A site that mixes greasy patches with charged groups, much of it on loops, sets a binder two chemical tasks. It has to cover aromatic and aliphatic side chains closely, and it has to leave the nearby charges and backbone groups with partners or with water. Our example is such a site on a bacterial nitroreductase, and the binder is a helical minibinder of 66 residues.

Target sequence: MFRAACLALAALAAGCTLEPSGERPGFGLSGEVARQPVSDWSFTDAIEEILIETQTGYGVPHSVTIWCVAIDGHLYVGASAPDFPKERYWVGNVRRDPDVRLKIDDRIYERRLELISDPARTDVVNRAFGRKYHYDVDEDTDPVVYFRVVGRS

Starting binder: MLSDEERLELALQKMDPLDREAFLDYYQIYQESDGKLSKLQREAIKRVYNYFYRKYSGDEEYDFDL

Computed backbone of the complex, before any changes:
Amino acid sequence: MFRAACLALAALAAGCTLEPSGERPGFGLSGEVARQPVSDWSFTDAIEEILIETQTGYGVPHSVTIWCVAIDGHLYVGASAPDFPKERYWVGNVRRDPDVRLKIDDRIYERRLELISDPARTDVVNRAFGRKYHYDVDEDTDPVVYFRVVGRS
Amino acid sequence: MLSDEERLELALQKMDPLDREAFLDYYQIYQESDGKLSKLQREAIKRVYNYFYRKYSGDEEYDFDL
């Protein structure tokens, strides 16, 4: 931060940003970073879609539109994998680097995604997605990958 | 000398399926932009093109001009 030009535009948050649109992915997400802890994510019950930004191996962030569900104040995200073992690209990015940025109601939340590997917990989350998004989880047997949204250490 | 488009086509033939899907999304962003990307956005796409091309072509110094 010490070159004279560093006081100029380079020191501003002029990152490489592009928000997802429809099925098209984006780059870095723009927005004010929410710095206060969130003790209860249930406000997301009224929010159908959120954005997730993940890190890639090529130095440009990748972002997409995803679903989310809150259970007992905890936030969960994930995806189906109908072509298992092939997963959605962002899931692979999270497996490599679980530190993500979530954009919810125009605010950025810097968080970590914790993989849910316990089948009973997976079933609870899966049923919560079915309730929120109005589909029958007993008839949709595609593999799923779910994460809990936690704080960064 | 191969054109940029010929280089991309050769790399696409060699790409793993997931890398190919990711690359084609960025290719579509560039094609649909109609010149409206910012300088930083074009630089990001250039980094993506360079990364995938270099990974699959063996030409590790090639630098796309977008």

Every interface here is generated by a model, and every binding effect is predicted from those structures rather than measured.

The starting binder engages the site with two helices. On helix 2, Glu21 forms a salt bridge with target Lys86, Ala22 rests on target Tyr89, Tyr26 sits among target Phe27, Tyr58 and His62, and Ile29 meets target Leu18 and Arg24. Helix 3, from Gln41 to Phe52, runs across target Cys16, Phe27, Val60 and Tyr58. Each mutant is made from the current lead and compared with it, beginning with this design, and a replacement is carried forward only when the mutant improves on that lead.

As a result of p.Ala44Arg and p.Val48Arg together, a great deal of predicted affinity is lost. These small helix 3 residues both touch target Val60, with Ala44 also against target Cys16 and Phe27, and Val48 against target Tyr58. The mutant cannot be placed reliably on the target. Long, charged side chains probably suit this nonpolar patch poorly, though we cannot divide the blame between them.

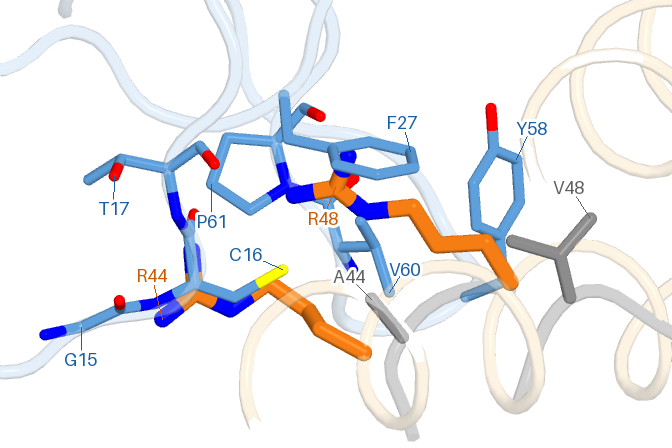
Replacements p.Ala44Arg and p.Val48Arg, laid onto the earlier pose near target Cys16, Phe27, Tyr58 and Val60, with old side chains gray, new ones orange and target residues blue. In every panel, a dashed line is a polar contact in that particular model; the text follows the consensus of the predictions, so the two can differ.

The p.Tyr26Arg mutant is predicted to leave the binder less able to bind the target. Tyr26, on helix 2, lies against target Phe27, Tyr58 and His62 and hydrogen bonds to that tyrosine. With arginine, no dependable binding arrangement emerges, which suggests that a flexible cation cannot stand in for the ring in this aromatic cluster.

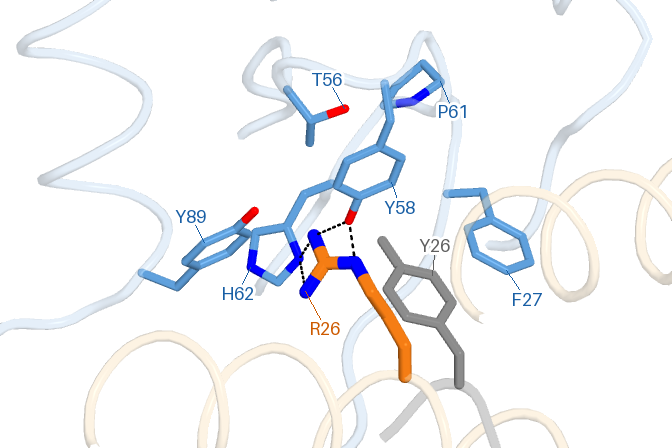
Replacement p.Tyr26Arg among target Phe27, Tyr58 and His62.

With p.Lys39Glu, the modelled complex seems just as tightly bound. Neither side chain at this helix 3 position keeps in contact with the target, which is probably why even a charge reversal passes unnoticed.

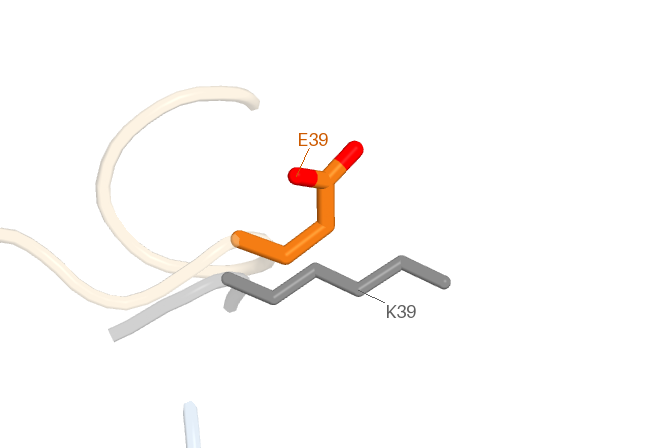
Replacement p.Lys39Glu, with no target residue close enough to draw.

The replacement p.Asp63Glu is expected to leave binding as is. This loop residue keeps its charge, grows by one methylene group and has no lasting target partner in either form. Elsewhere, binder Glu21 settles against target Lys86, without evident benefit.

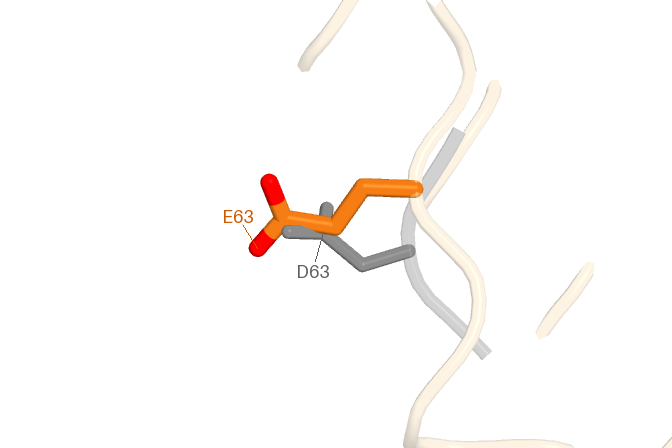
Replacement p.Asp63Glu, with no target residue in drawing range.

So here's the deal with p.Ile29Trp: it is predicted to bind the target about the same. The indole keeps the isoleucine's contacts with target Leu18 and Arg24 and also reaches target Phe27. Meanwhile binder Tyr26 leaves target Tyr58 for new interactions with target Pro25, Gly26 and His62, and binder Gln41 loses its hydrogen bond to the backbone of target Thr17. The gains and losses plausibly cancel.

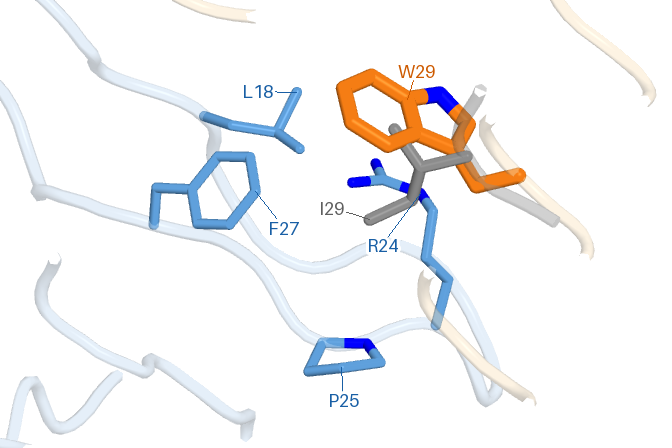
Replacement p.Ile29Trp beside target Leu18, Arg24, Pro25 and Phe27.

As a result of p.Tyr51Trp, computed affinity is neither gained nor lost. Either ring on helix 3 lies against target Tyr58, so the larger one appears to do much the same job. Binder Ala44 loses touch with target Phe27 at no apparent net cost.

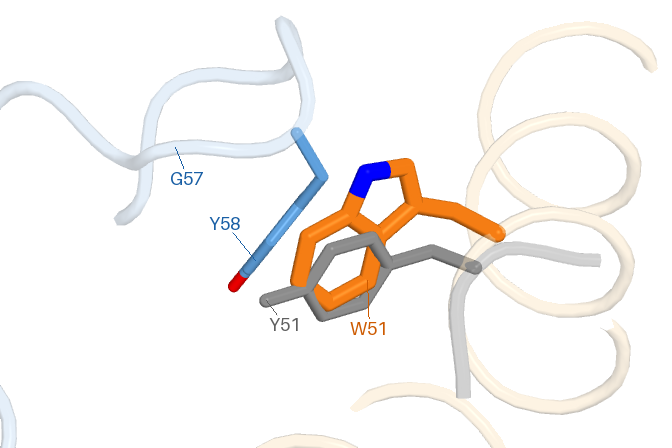
Replacement p.Tyr51Trp next to target Gly57 and Tyr58.

The mutant combining p.Leu18Glu and p.Arg47Gln is predicted to leave the binder better able to bind the target. On helix 2, Leu18 only grazes target Lys86, Glu87 and Tyr89, whereas glutamate rests on that tyrosine and forms a salt bridge with target Arg96. On helix 3, glutamine keeps the arginine's contact with target Val60, adds target Leu12 and hydrogen bonds to the backbone of target Tyr58. Each replacement finds a polar partner, so either or both could account for the gain. This mutant becomes the current lead.

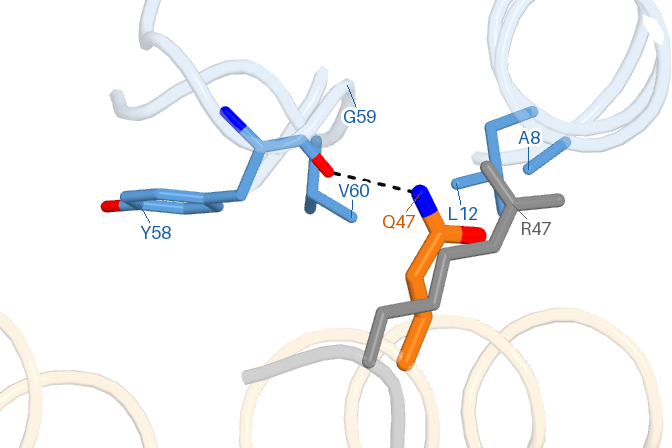
Replacement p.Arg47Gln near target Leu12, Tyr58 and Val60.

With p.Phe52Tyr, the modelled complex seems far more loosely bound. Phe52, on helix 3, leans on target Tyr58, but the mutant has no trustworthy placement from which to read contacts. The only addition is a hydroxyl, which may lack room or may be shut away from water without a partner.

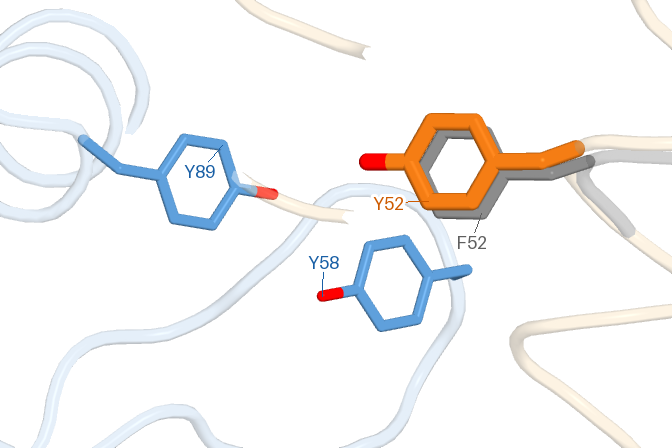
Replacement p.Phe52Tyr with target Tyr58 and Tyr89.

Together, p.Leu40Asp and p.Ala44Tyr are expected to weaken binding. Position 40 on helix 3 trades target Cys16 for Gly15, while Tyr44 adds target Cys16 and Pro61 to the alanine's contacts with Phe27 and Val60. Over on helix 2, however, Asp25 loses a hydrogen bond to target His62 and Ile29 parts from target Phe27. The bulky ring may prop the binder away from the surface, although the new aspartate could also be responsible.

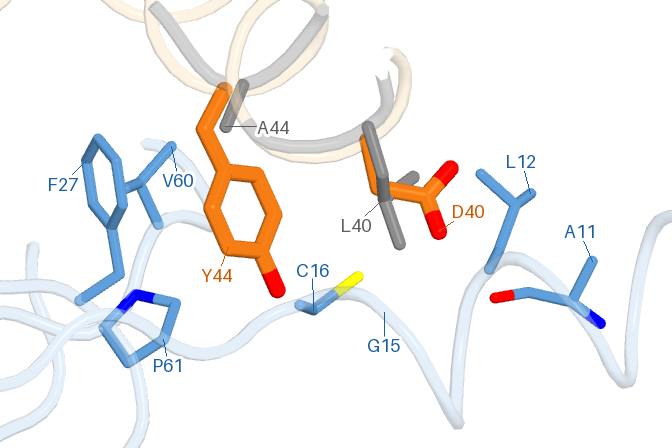
Replacements p.Leu40Asp and p.Ala44Tyr near target Gly15, Cys16, Phe27, Val60 and Pro61.

Here's the deal with p.Ile29Tyr plus p.Val48Trp: the mutant is predicted to bind far worse. In the current lead, Ile29 fits against target Leu18, Pro25, Gly26 and Phe27, and Val48 against target Tyr58 and Val60. Enlarging both leaves the binder's position unresolved. Crowding is a reasonable guess, and since position 29 tolerated tryptophan earlier, suspicion leans toward position 48 without settling there.

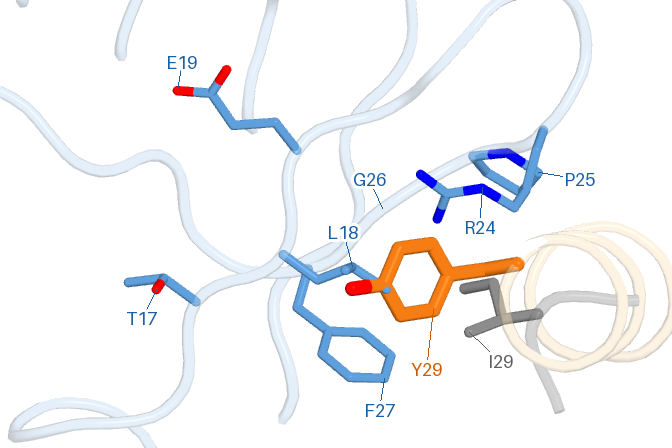
Replacement p.Ile29Tyr, laid onto the earlier pose near target Leu18, Pro25, Gly26 and Phe27.

As a result of p.Gln41Leu, predicted affinity is lost. Gln41, on helix 3, touches target Cys16 and Phe27 and hydrogen bonds to the backbone of target Thr17. Leucine keeps the packing and adds target Leu18, but its side chain cannot make that bond. Binder Glu21 also loses its salt bridge, Asp25 its hydrogen bond to target His62, and Val48 its contact with target Val60. The amide may help hold the binder in register.

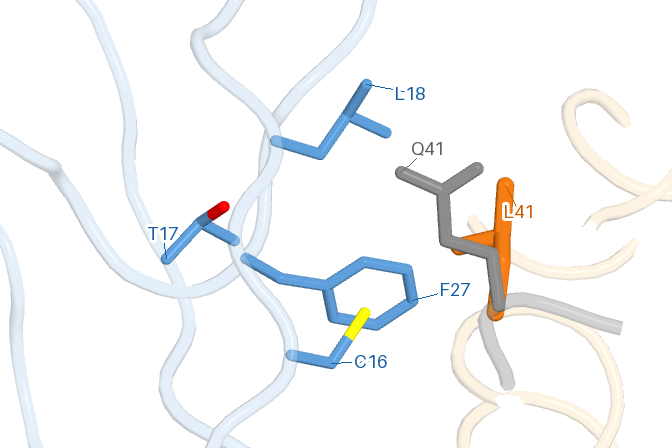
Replacement p.Gln41Leu among target Cys16, Thr17, Leu18 and Phe27.

The p.Phe52Leu mutant is computed to be less able to bind the target. Leucine fails to maintain the ring's contact with target Tyr58. Binder Tyr26 gives up its hydrogen bond to that residue and its packing against target His62, and Ile29 leaves target Leu18. New contacts, from binder Ala22 to target Tyr58 and from Tyr26 to target Val60, evidently do not compensate. Taken with the tyrosine result, this suggests that position 52 needs a wholly nonpolar ring.

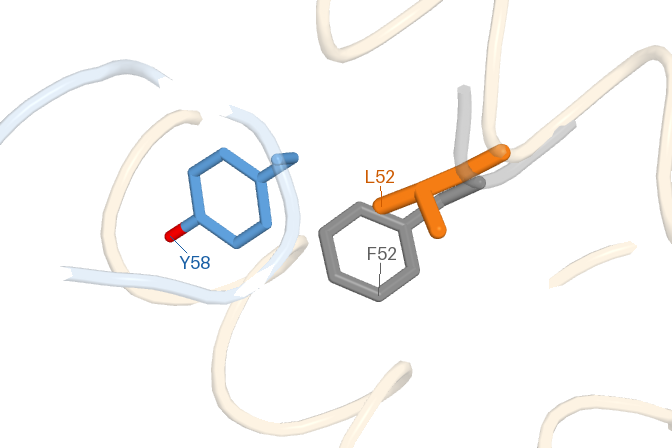
Replacement p.Phe52Leu beside target Tyr58.

With p.Glu32Trp, the predicted complex seems more loosely bound. Glu32, on helix 2, lies along target Arg24. Tryptophan keeps that contact and adds target Glu23, while binder Glu21 gains packing against target Lys86. The contacts do not explain the loss, though removing a negative charge near an arginine may matter.

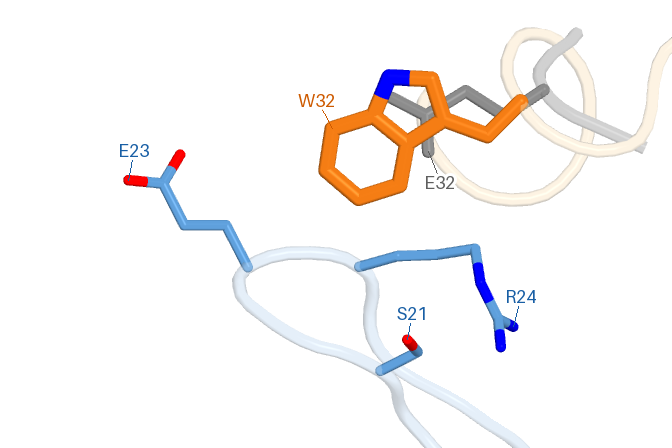
Replacement p.Glu32Trp near target Ser21, Glu23 and Arg24.

The replacement p.Gln28Asp is expected to leave binding about where it is. Gln28, on helix 2, only brushes target Glu23, Arg24 and Pro25, and the shorter aspartate holds on to none of them. Binder Leu40 also slips off target Cys16. These contacts seem to contribute little.

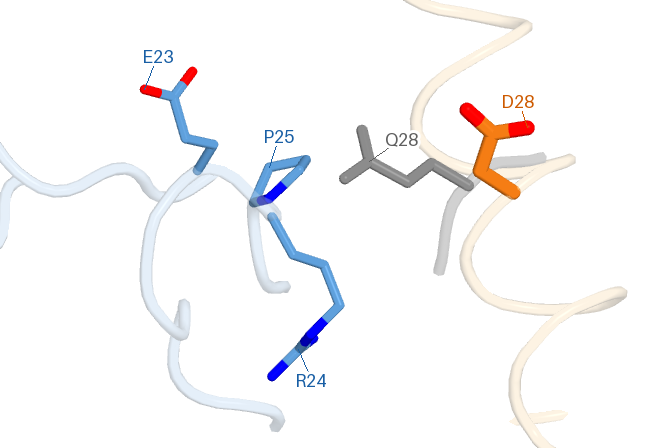
Replacement p.Gln28Asp with target Glu23, Arg24 and Pro25.

So here's the deal with p.Glu21Tyr: it is predicted to bind the target far better. This helix 2 position gives up its salt bridge with target Lys86, and the new ring lies against target Phe84. An exposed salt bridge is often worth little because water already solvates both charges, so covering nonpolar surface may be the better bargain. The mutant becomes the current lead, carrying Tyr21 along with Glu18 and Gln47.

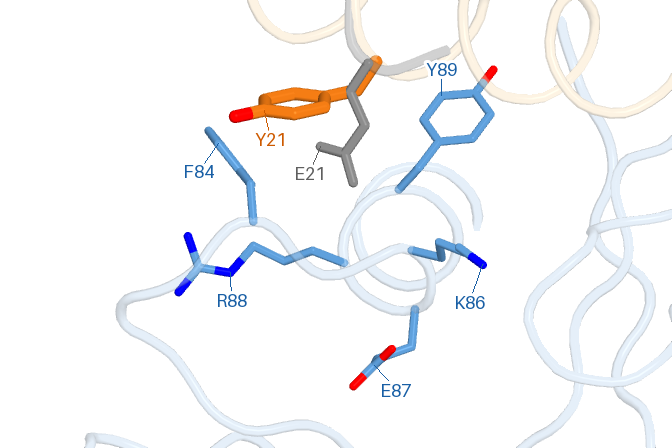
Replacement p.Glu21Tyr near target Phe84, Lys86 and Tyr89.

As a result of p.Glu43Ala, modelled affinity is neither gained nor lost. Glu43, on helix 3, scarcely reaches target Leu12, and alanine has no regular partner, so there is probably little to lose. Binder Tyr26 picks up a contact with target Val60 to no clear effect.

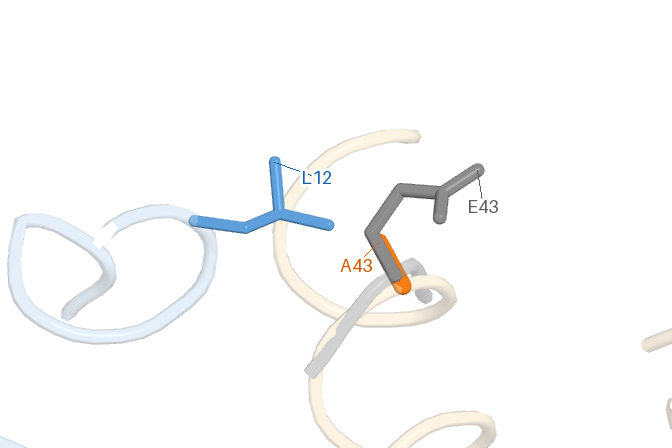
Replacement p.Glu43Ala beside target Leu12.

The p.Ala22Val mutant is predicted to leave the binder much less able to bind the target. Both side chains on helix 2 rest on target Tyr89, but the neighbours change. Binder Glu18 loses its salt bridge with target Arg96, Asp25 its hydrogen bond to target His62, and Tyr26 its hydrogen bond to the backbone of target Val60, though Ile29 gains contact with target Arg24. The branched valine probably acts as a wedge where the helix passes close to the target.

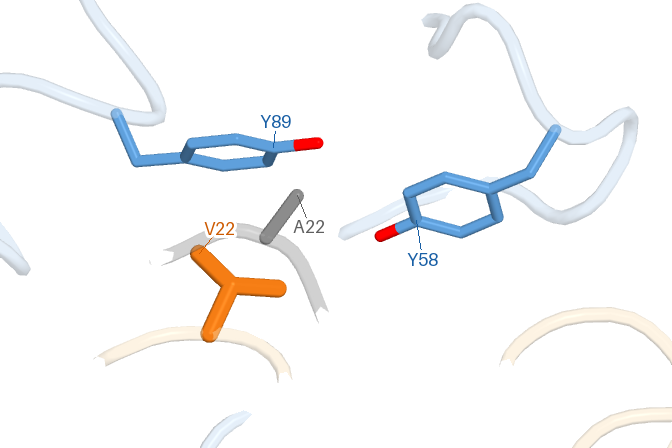
Replacement p.Ala22Val with target Tyr58 and Tyr89.

With p.Leu40Ala, the computed complex seems just as tightly bound. In the current lead, Leu40 merely skims target Leu12 and Gly15. Alanine sits against that glycine, while binder Ala44 loses contact with target Cys16. The leucine's extra carbons appear dispensable.

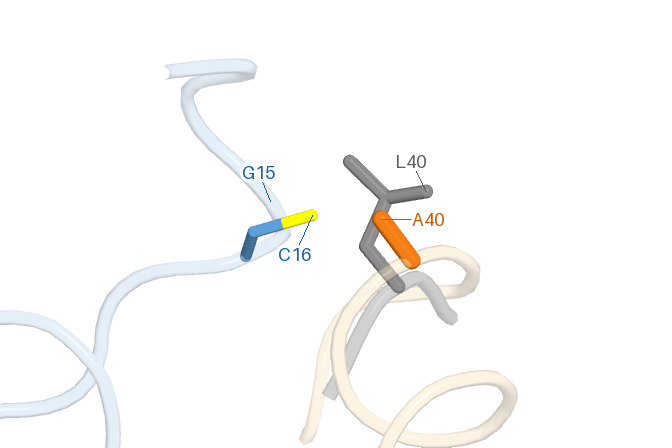
Replacement p.Leu40Ala next to target Gly15 and Cys16.

The replacement p.Ala22Gly is expected to improve binding. Alanine's methyl group presses on target Tyr89, whereas glycine makes only glancing contact, so new contacts do not explain the gain. Glycine usually costs a helix some stability, but the order here, glycine ahead of alanine and valine far behind, suggests that less bulk lets helix 2 seat more comfortably. This mutant becomes the current lead.

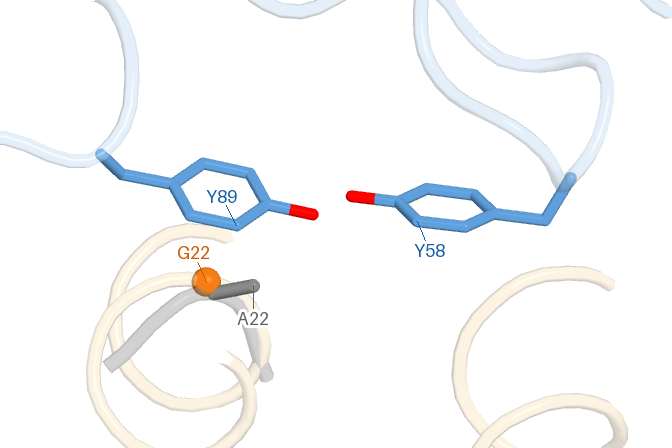
Replacement p.Ala22Gly with target Tyr58 and Tyr89.

The best design overall therefore carries p.Leu18Glu, p.Glu21Tyr, p.Ala22Gly and p.Arg47Gln. It is predicted to bind far better than the starting binder, and its interface is modelled with confidence.

Final binder: MLSDEERLELALQKMDPEDRYGFLDYYQIYQESDGKLSKLQREAIKQVYNYFYRKYSGDEEYDFDL

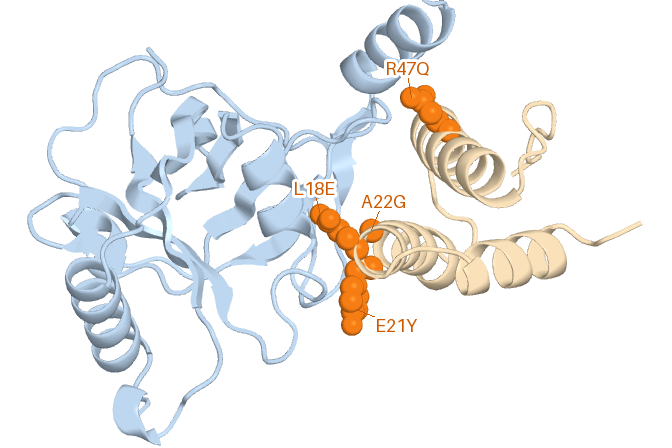
The whole final complex, with the target pale blue, the binder pale orange and the side chains that differ from the start as orange spheres.

What does this target want from a binder? The predictions favor a closely fitted core over target Phe27, Tyr58 and Val60. The binder supplies it with tyrosine at 26, phenylalanine at 52 and aliphatic side chains at 29, 44, 45 and 48, with tryptophan tolerated at 29 and in place of Tyr51. Around that core they favor polar groups with definite partners: Gln41 for the backbone of target Thr17, Asp25 for target His62, and glutamate rather than tryptophan at 32 beside target Arg24. Glu18 and Gln47 are supported as a pair, the first bridging to target Arg95 and Arg96 in the final model and the second bonding to the backbone of target Tyr58.

Near target Tyr89, the predictions favor tyrosine at binder position 21 and the smallest possible residue at 22. The ring's exact partner is less certain, since it meets target Phe84 when introduced and target Lys86 in the final model. Binder positions 28, 39, 43 and 63 appear indifferent to the replacements tried, and 40 accepts alanine. The changes to avoid, on these predictions, are added bulk at 22, arginine at 26, loss of the amide at 41, a hydroxyl or a missing ring at 52, and probably large side chains at 44 and 48, although those appear only in double mutants.